# A nanobody at the tryptophan site of a DUF3224 protein

A tryptophan, flanked by hydrophobic side chains from neighbouring strands, marked the binding site on this DUF3224 domain-containing protein from Streptomycetaceae. The binder was a nanobody, numbered here sequentially along its chain. All structures and effects come from a prediction model and may not reflect real binding.

Target: MTEQPTAGTFACDNWQEKPAAGEADNGVRTARASSVNIYRGLVEGTGHCEYTLVYRSGGDGVFSGYERITGAVAGRKGSLVLEHRGTFSATTISCALTVVPGSGTDELTGVTGSGGFTASHGEEATAYAFEAEWAAAG

Starting nanobody: EVQLQESGGGLVQAGGSLRLSCAASGSIDGIYSSGWYRQAPGKQREVVAVIFNFGFTNYVDSVKGRFTISRDNAKNTVYLQMNSLKPEDTAVYYCNVESYGGDWSDEWGKGTLVTVSS

Predicted complex (target, then binder):
């Protein structure tokens, strides 16, 4: 029905990936990856990602991990952690983003929220959706 | 075992473009990354671009914005589109693939010469 509006873009830099497990049987393999995301828009700052990837025999698969972002969200300065959960194919990466409860620091204390992105291979920047909320301090 | 065949090298004027291709065949199921490396006379071989099956890419800083790596899975072929070529891009370009276990260095192409004239 209605898609969340684009909140900004990020560029993935310094992608590193290596196999995480021994020899694959039937072509299913795990890998570990890390990257740096440079955010613009609702989020301004730098995120450091750590992922686990599961490649199926066709080269598609699923992934999850965490990203610590330092900078600002909607003008509030601090850091937070996002959980990433997604899928990938030969052409596309699709990811849901969720704030890890309790991860916000400084002006981001108490932040919650969710979002997502879809990236096409070869793009220099990826549009993301994100909505942040703050609960009243205790 | 994986076989790699490169093509697309040649002589081009500065500012020009070339597209390198690397076709892979054989036992390709274990490949998790594909890339291009280059070696200029008197220099060490350096990474140019790598594309991972996950879909993200890495480039050496000197080629960012000018070179684009891509993959056609139906053809098992990896491409390097080289635009705005400079004389310092002159080198032998090698295709490389890495497979499960991380030591498939035997899976290098024979190289294709790119010469960029001023």
């Amino acid at each position: 029905m209605t898609e969340q509006p684009t909140a900004g873009t990020f560029a993935c830099d310094n992608w590193q990936e290596k196999p995480a497990a021994g020899e694959a049987d039937n072509g299913v393999r795990t890998a570990r990856a890390s990257s740096v995301n440079i955010y613009r828009g609702l989020v301004e700052g730098t995120g450091h990602c750590e992922y686990t990837l599961v490649y199926r025999s066709g080269g598609d698969g699923v992934f999850s991990g965490y990203e610590r972002i330092t900078g600002a969200v909607a003008g509030r300065k601090g850091s937070l952690v996002l959980e990433h959960r997604g899928t990938f194919s030969a052409t596309t990466i699709s990811c849901a983003l969720t704030v890890v409860p309790g991860s916000g620091t400084d002006e981001l204390t108490g932040v919650t929220g969710s979002g997502g992105f879809t990236a096409s291979h070869g793009e220099e920047a990826t549009a993301y959706a994100f909505e942040a909320e703050w609960a009243a301090a205790g | 075992e994986v076989q790699l065949q490169e093509s697309g090298g040649g002589l081009v004027q500065a500012g020009g473009s070339l597209r390198l291709s690397c076709a892979a065949s054989g036992s390709i199921d274990g490949i998790y990354s594909s890339g291009w490396y280059r070696q200029a006379p008197g220099k060490q071989r350096e990474v140019v671009a790598v594309i991972f099956n996950f879909g993200f890419t890495n480039y050496v800083d000197s080629v960012k914005g000018r070179f684009t790596i891509s993959r056609d899975n139906a053809k098992n072929t990896v491409y390097l589109q080289m635009n705005s070529l400079k004389p310092e891009d002159t080198a032998v370009y090698y295709c490389n693939v890495e497979s499960y276990g991380g030591d498939w260095s035997d899976e290098w192409g024979k190289g294709t010469l790119v010469t960029v004239s001023s």

The binder's CDR2 loop lay against that tryptophan, Trp15, while CDR1 and CDR3 reached the target's Pro19, Ala24 and Arg29. Each trial was compared with the baseline, the best design up to that point.

## G101R

The binder's Gly101, in CDR3, had no steady contact. G101R had a neutral influence on predicted binding and was not kept. Arginine only grazed the target's Glu23, probably too loosely for the opposite charges to matter.

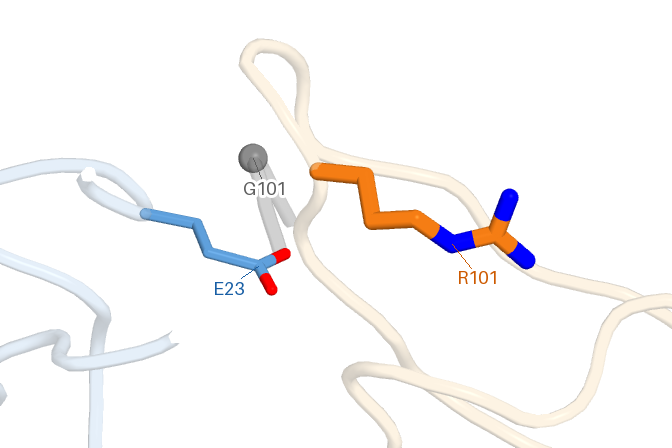
G101R beside target Glu23, with the old binder overlaid on the new pose, the old residue gray, the new orange and the target blue. These views use one predicted model apiece and draw its polar contacts as dashes; some don't hold up in repeat predictions, and the text doesn't count them.

## F56I+N58Q+Y100A

The binder's Phe56 covered target Cys12, Trp15 and Ile93, Asn58 hydrogen-bonded to the Trp15 backbone, and Tyr100 met target Ala24 and Arg29. Compared with the baseline, the variant lost predicted affinity and was dropped. It could not be placed reliably, perhaps because two aromatic rings went at once.

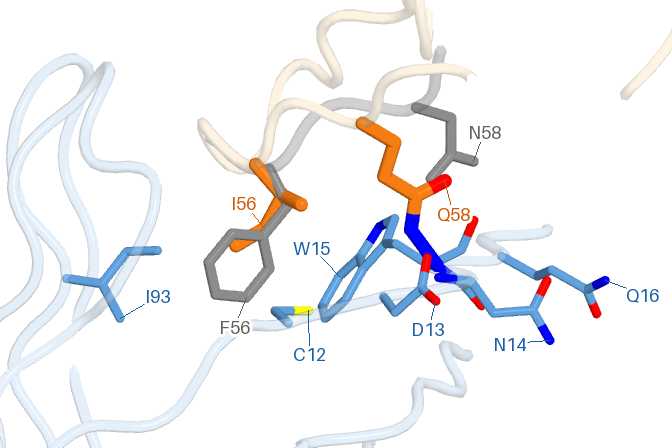
F56I and N58Q near target Cys12, Trp15 and Ile93.

## Y100Q

Here the binder's Tyr100, against target Ala24 and Arg29, changed alone. The variant matched the baseline in the model, and tyrosine stayed. Glutamine still reached Arg29, suggesting that the ring was dispensable in this pose.

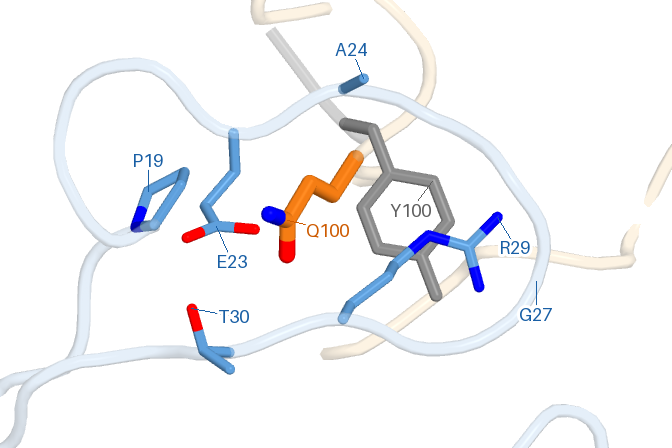
Y100Q near target Ala24 and Arg29.

## F52Y+N53Y+S99G

In CDR2, Phe52 touched target Trp15 and Glu17, and Asn53 touched target Tyr55; CDR3's Ser99 had no regular partner. The predicted consequence for complex formation was a gain, and the variant became the baseline.

The pose shifted. Tyr52 added target Gln16, while Gly99 only brushed Arg29. Tyr53 lay against target Tyr55, Gly59 and His121, hydrogen-bonding to the Gly59 backbone and, through its own backbone, to His121. This blend of ring packing and polar anchoring plausibly helped, though no edit was isolated.

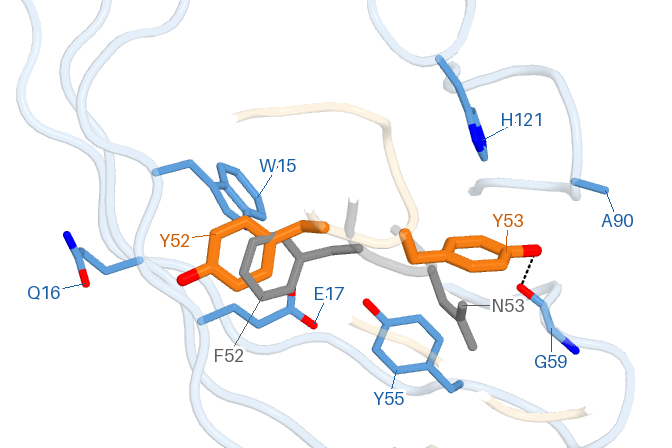
N53Y and F52Y among target Trp15, Glu17, Tyr55, Gly59 and His121.

## F54L

The binder's Phe54 sat among target Trp15, Leu53, Tyr55, Phe88, Ile93 and His121, with a backbone hydrogen bond to Gly122. In the model, engagement likely intensified with F54L, which was carried forward. Leucine kept Trp15, Phe88 and Ile93, and the binder's Tyr53 gained target Ala90. Since leucine touched less, the benefit may have come from an easier fit in this hydrophobic pocket.

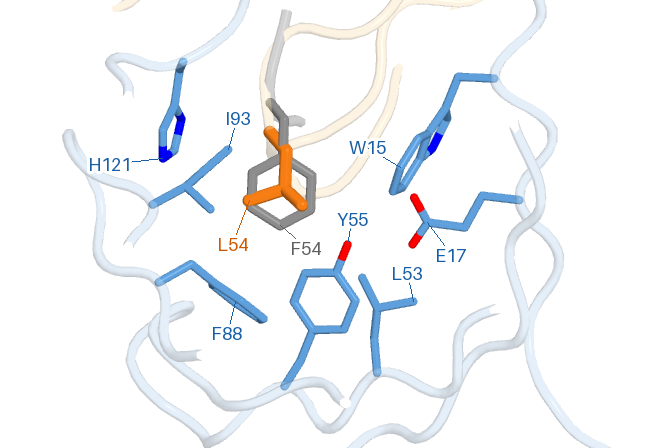
F54L among target Trp15, Phe88 and Ile93.

## Y53L+G99T+Y100M

The binder's Tyr53 spanned target Tyr55, Gly59, Phe88, Ala90 and His121; Gly99 had no lasting contact, and Tyr100 touched target Gly59. Predicted binding after these edits was worse than the baseline's, so none was kept. Thr99 found no partner, and Met100 met target Arg29 and Tyr55. Leu53 retained only Tyr55 and lost the tyrosine's hydrogen bonds, a plausible but unisolated cause.

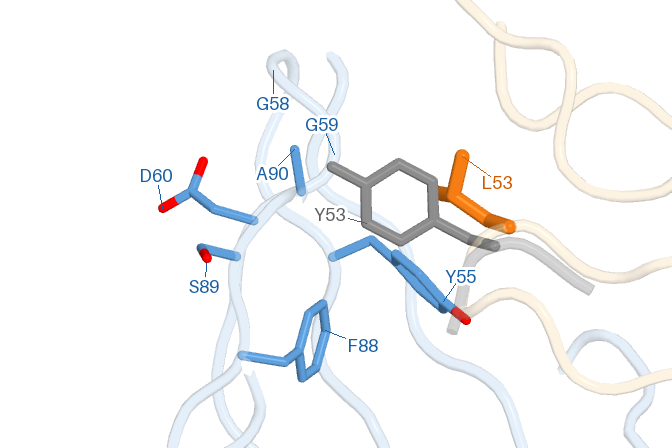
Y53L near target Tyr55, Gly59 and Phe88.

## L54Y

The binder's Leu54 nestled against target Trp15, Phe88 and Ile93. L54Y strongly disfavored predicted binding and was discarded. No dependable pose emerged. A pocket that preferred leucine to phenylalanine probably had little room for a ring bearing a polar hydroxyl.

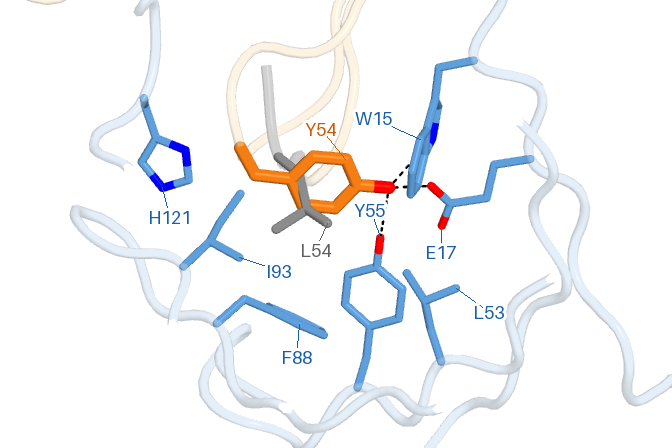
L54Y among target Trp15, Phe88 and Ile93.

## F56A

The binder's Phe56 rested on target Cys12, Trp15 and Ile93. Relative to the baseline, F56A showed a large loss of computed affinity and was rejected. Alanine reached only Trp15, and the binder's Tyr53 lost its hold on target His121. A methyl group was apparently too small to cover this patch.

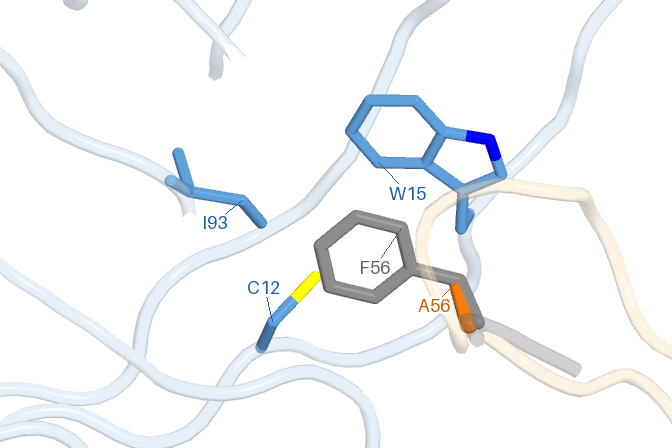
F56A facing target Cys12, Trp15 and Ile93.

## F56Y

The same ring, over target Cys12, Trp15 and Ile93, next received a hydroxyl. The F56Y binder was predicted to outbind the baseline and replaced it. Tyrosine kept those partners and added target Gly122, likely extending the packing to the patch's edge.

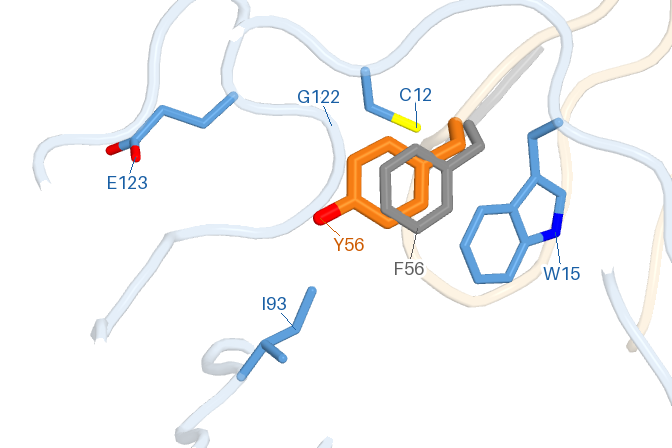
F56Y near target Cys12, Trp15, Ile93 and Gly122.

## Y56F+Y100M

The binder's Tyr56 covered the patch out to target Gly122, while Tyr100 skimmed target Glu23 and Ser57 through Gly59. The modelled effect on complex formation was a loss, and both tyrosines stayed. Phe56 gave up Gly122, Met100 settled against target Tyr55, and the binder's Leu54 lost its Trp15 contact and a backbone bond to Gly122. This agreed with the preceding trial, although Y100M may have contributed.

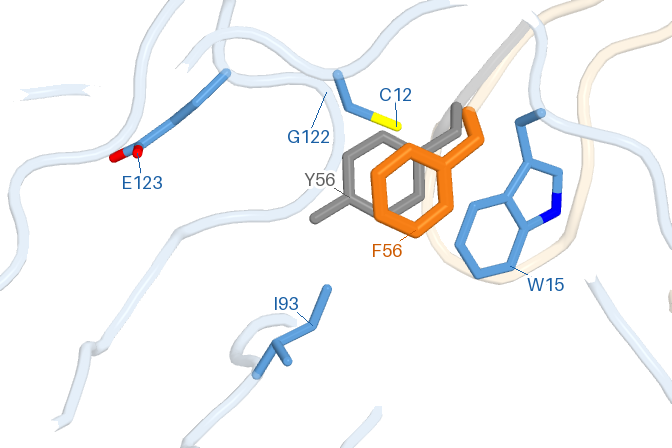
Y56F near target Cys12, Trp15, Ile93 and Gly122.

## G30I+N58T

CDR1's Gly30 lacked a steady partner, and the binder's Asn58 hydrogen-bonded to the target's Trp15 backbone. Modelled engagement likely strengthened, and the pair entered the baseline. Ile30 reached target Gly59, Thr58 hydrogen-bonded to target Asn14, and the binder's Tyr100 gained target Asn26 and Gly27. Either edit could have helped secure the interface's margins.

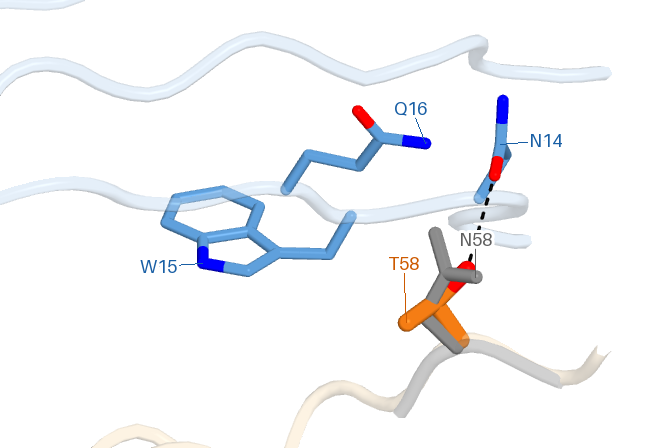
N58T beside target Asn14, Trp15 and Gln16.

## Y32D+L54I+Y100H

CDR1's Tyr32 touched target Ala24, Arg29 and Tyr55, Leu54 filled the pocket, and Tyr100 lay along target Ala24, Asn26 and Gly27. Computed binding after these edits was far worse than the baseline's, which stood. Asp32 formed a salt bridge with Arg29, Ile54 stayed in the pocket, and His100 hydrogen-bonded to the Gly27 backbone. However, the binder's Tyr53 lost its bonds to target Gly59 and His121, so the new polar contacts may have come at the expense of CDR2's seating.

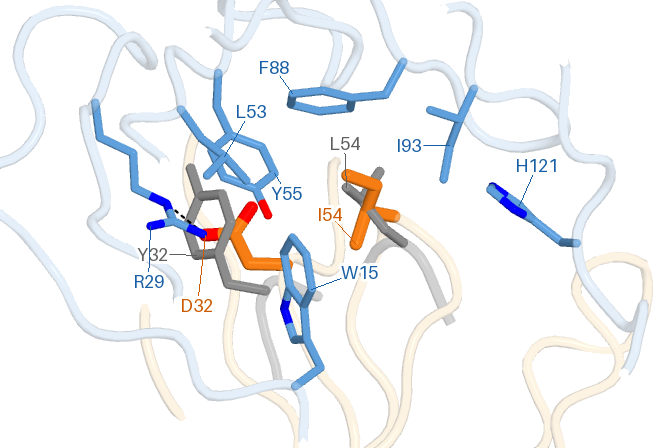
L54I and Y32D with target Trp15, Arg29, Phe88 and Ile93.

## I30D+Y52L+L54M

The binder's Ile30 touched target Gly59, Tyr52 lay against Trp15 and Glu17, and Leu54 occupied the pocket. The combination heavily disfavored binding in the model and was set aside. With no trustworthy pose, the added charge, the lost ring and the more flexible pocket residue all remained possible causes.

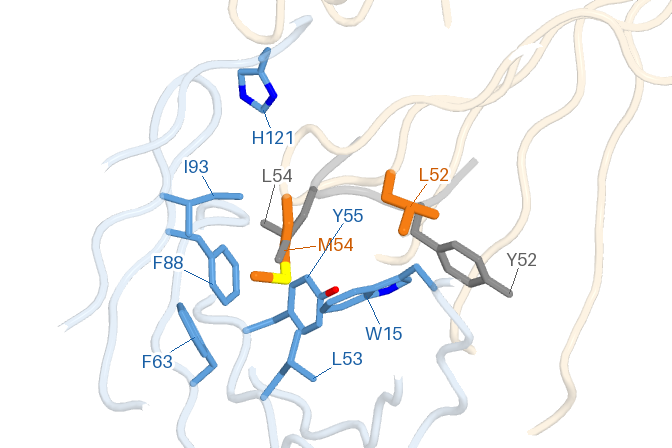
L54M and Y52L near target Trp15, Phe88 and Ile93.

## Y100F

The binder's Tyr100 bordered target Ala24, Asn26 and Gly27. Against the baseline, Y100F showed a drop in expected affinity and was not retained. Phenylalanine left that loop for target Tyr55. A polar tip may have suited the loop better, consistent with the earlier tolerance of glutamine.

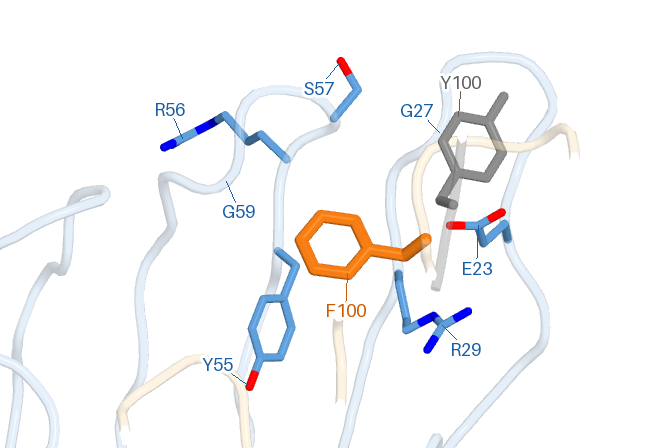
Y100F near target Gly27, Arg29 and Tyr55.

## Y53H+L54Y+Y56K

In CDR2, Tyr53 bridged target Gly59 and His121, Leu54 held the pocket, and Tyr56 covered the patch beside Trp15. The variant was predicted to underperform the baseline by a wide margin and was dropped. Its placement was uncertain. L54Y had been damaging alone, and lysine probably suited the hydrophobic patch poorly.

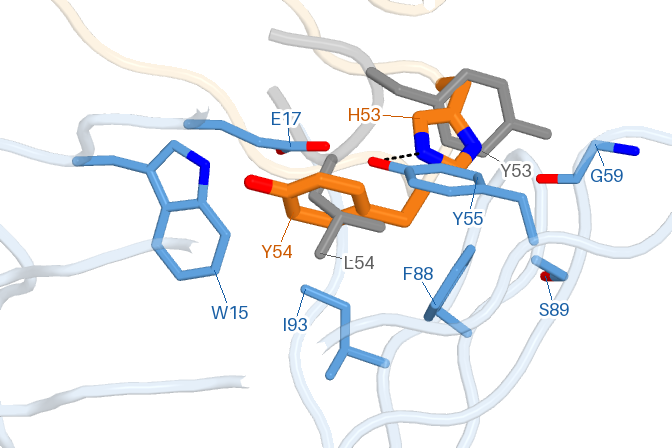
Y53H and L54Y among target Trp15, Tyr55, Gly59 and Phe88.

## Y32N+T57S+Y100R

The binder's Tyr32 met target Ala24, Arg29 and Tyr55, Thr57 paired its backbone with Trp15's, and Tyr100 lined the target's Gly27 loop. The predicted result for complex formation was a large loss, leaving the baseline unchanged. All three replacements made only glancing contacts. Lost ring packing and repulsion between Arg100 and target Arg29 were both possible reasons.

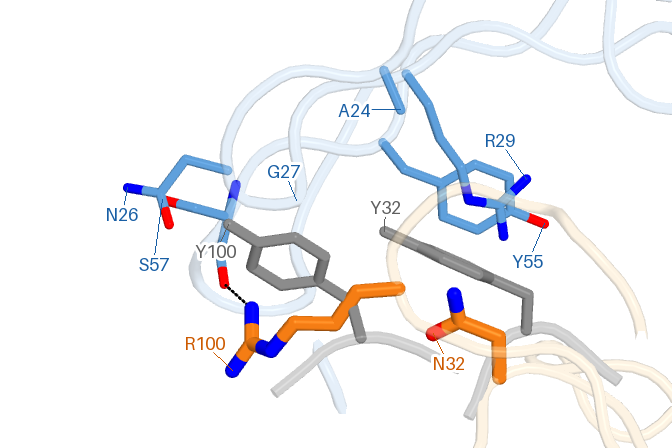
Y100R and Y32N near target Ala24, Gly27 and Arg29.

## Y32R+Y53L

The binder's Tyr32 and Tyr53 both touched target Tyr55, the former also reaching Arg29 and the latter Gly59 and His121. In the model, engagement likely faded sharply, and neither edit was kept. No convincing pose was found. Arginine may have repelled Arg29, and leucine had no hydroxyl to offer Gly59.

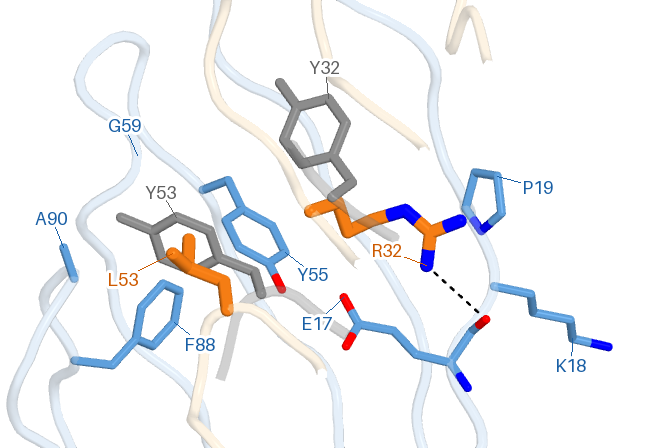
Y53L and Y32R near target Glu17, Tyr55 and Gly59.

## Y52W

The binder's Tyr52 lay against target Trp15 and Glu17. Expected binding after Y52W was on par with the baseline's, so tyrosine remained. Tryptophan added target Gln16 and a hydrogen bond to the Trp15 backbone, but the binder's Thr57 and Thr58 lost their bonds to Trp15 and Asn14, respectively. Thr58 bonded to the Trp15 backbone instead, and the exchanges apparently balanced.

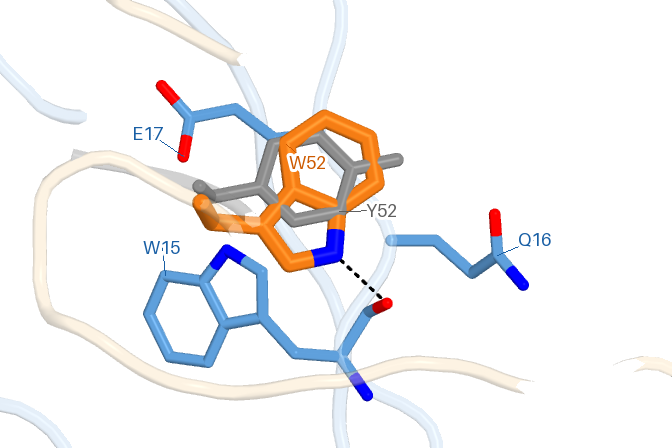
Y52W beside target Trp15, Gln16 and Glu17.

## The resulting design

The best design carried G30I+F52Y+N53Y+F54L+F56Y+N58T+S99G. It was predicted to bind far better than the start, through a confidently modelled interface.

Final nanobody: EVQLQESGGGLVQAGGSLRLSCAASGSIDIIYSSGWYRQAPGKQREVVAVIYYLGYTTYVDSVKGRFTISRDNAKNTVYLQMNSLKPEDTAVYYCNVEGYGGDWSDEWGKGTLVTVSS

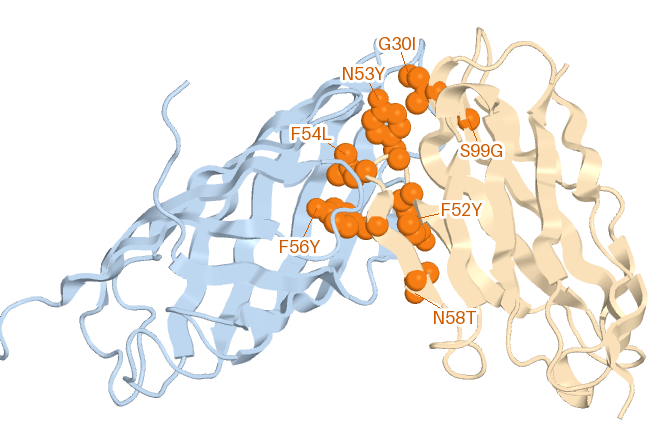
The final complex, with the target pale blue, the binder pale orange and side chains differing from the start as orange spheres.

## What the target preferred

The predictions favored an interface carried by CDR2 around target Trp15. Binder position 54 did best with leucine against Trp15, Phe88 and Ile93, and position 56 with tyrosine over Cys12, Trp15 and Ile93. Position 52 accepted tyrosine or tryptophan. The favored designs had Tyr53 anchored to target Gly59 and His121, and later Ile30 and Thr58 at the margins, though these were never tested singly. Around target Arg29, the model favored retaining the binder's Tyr32 and Tyr100, alongside a salt bridge from Glu98.

The predictions argued against tyrosine at binder position 54, alanine at 56 and phenylalanine at 100. Combinations replacing Tyr32 or Tyr53 also fared poorly, even when they added a salt bridge.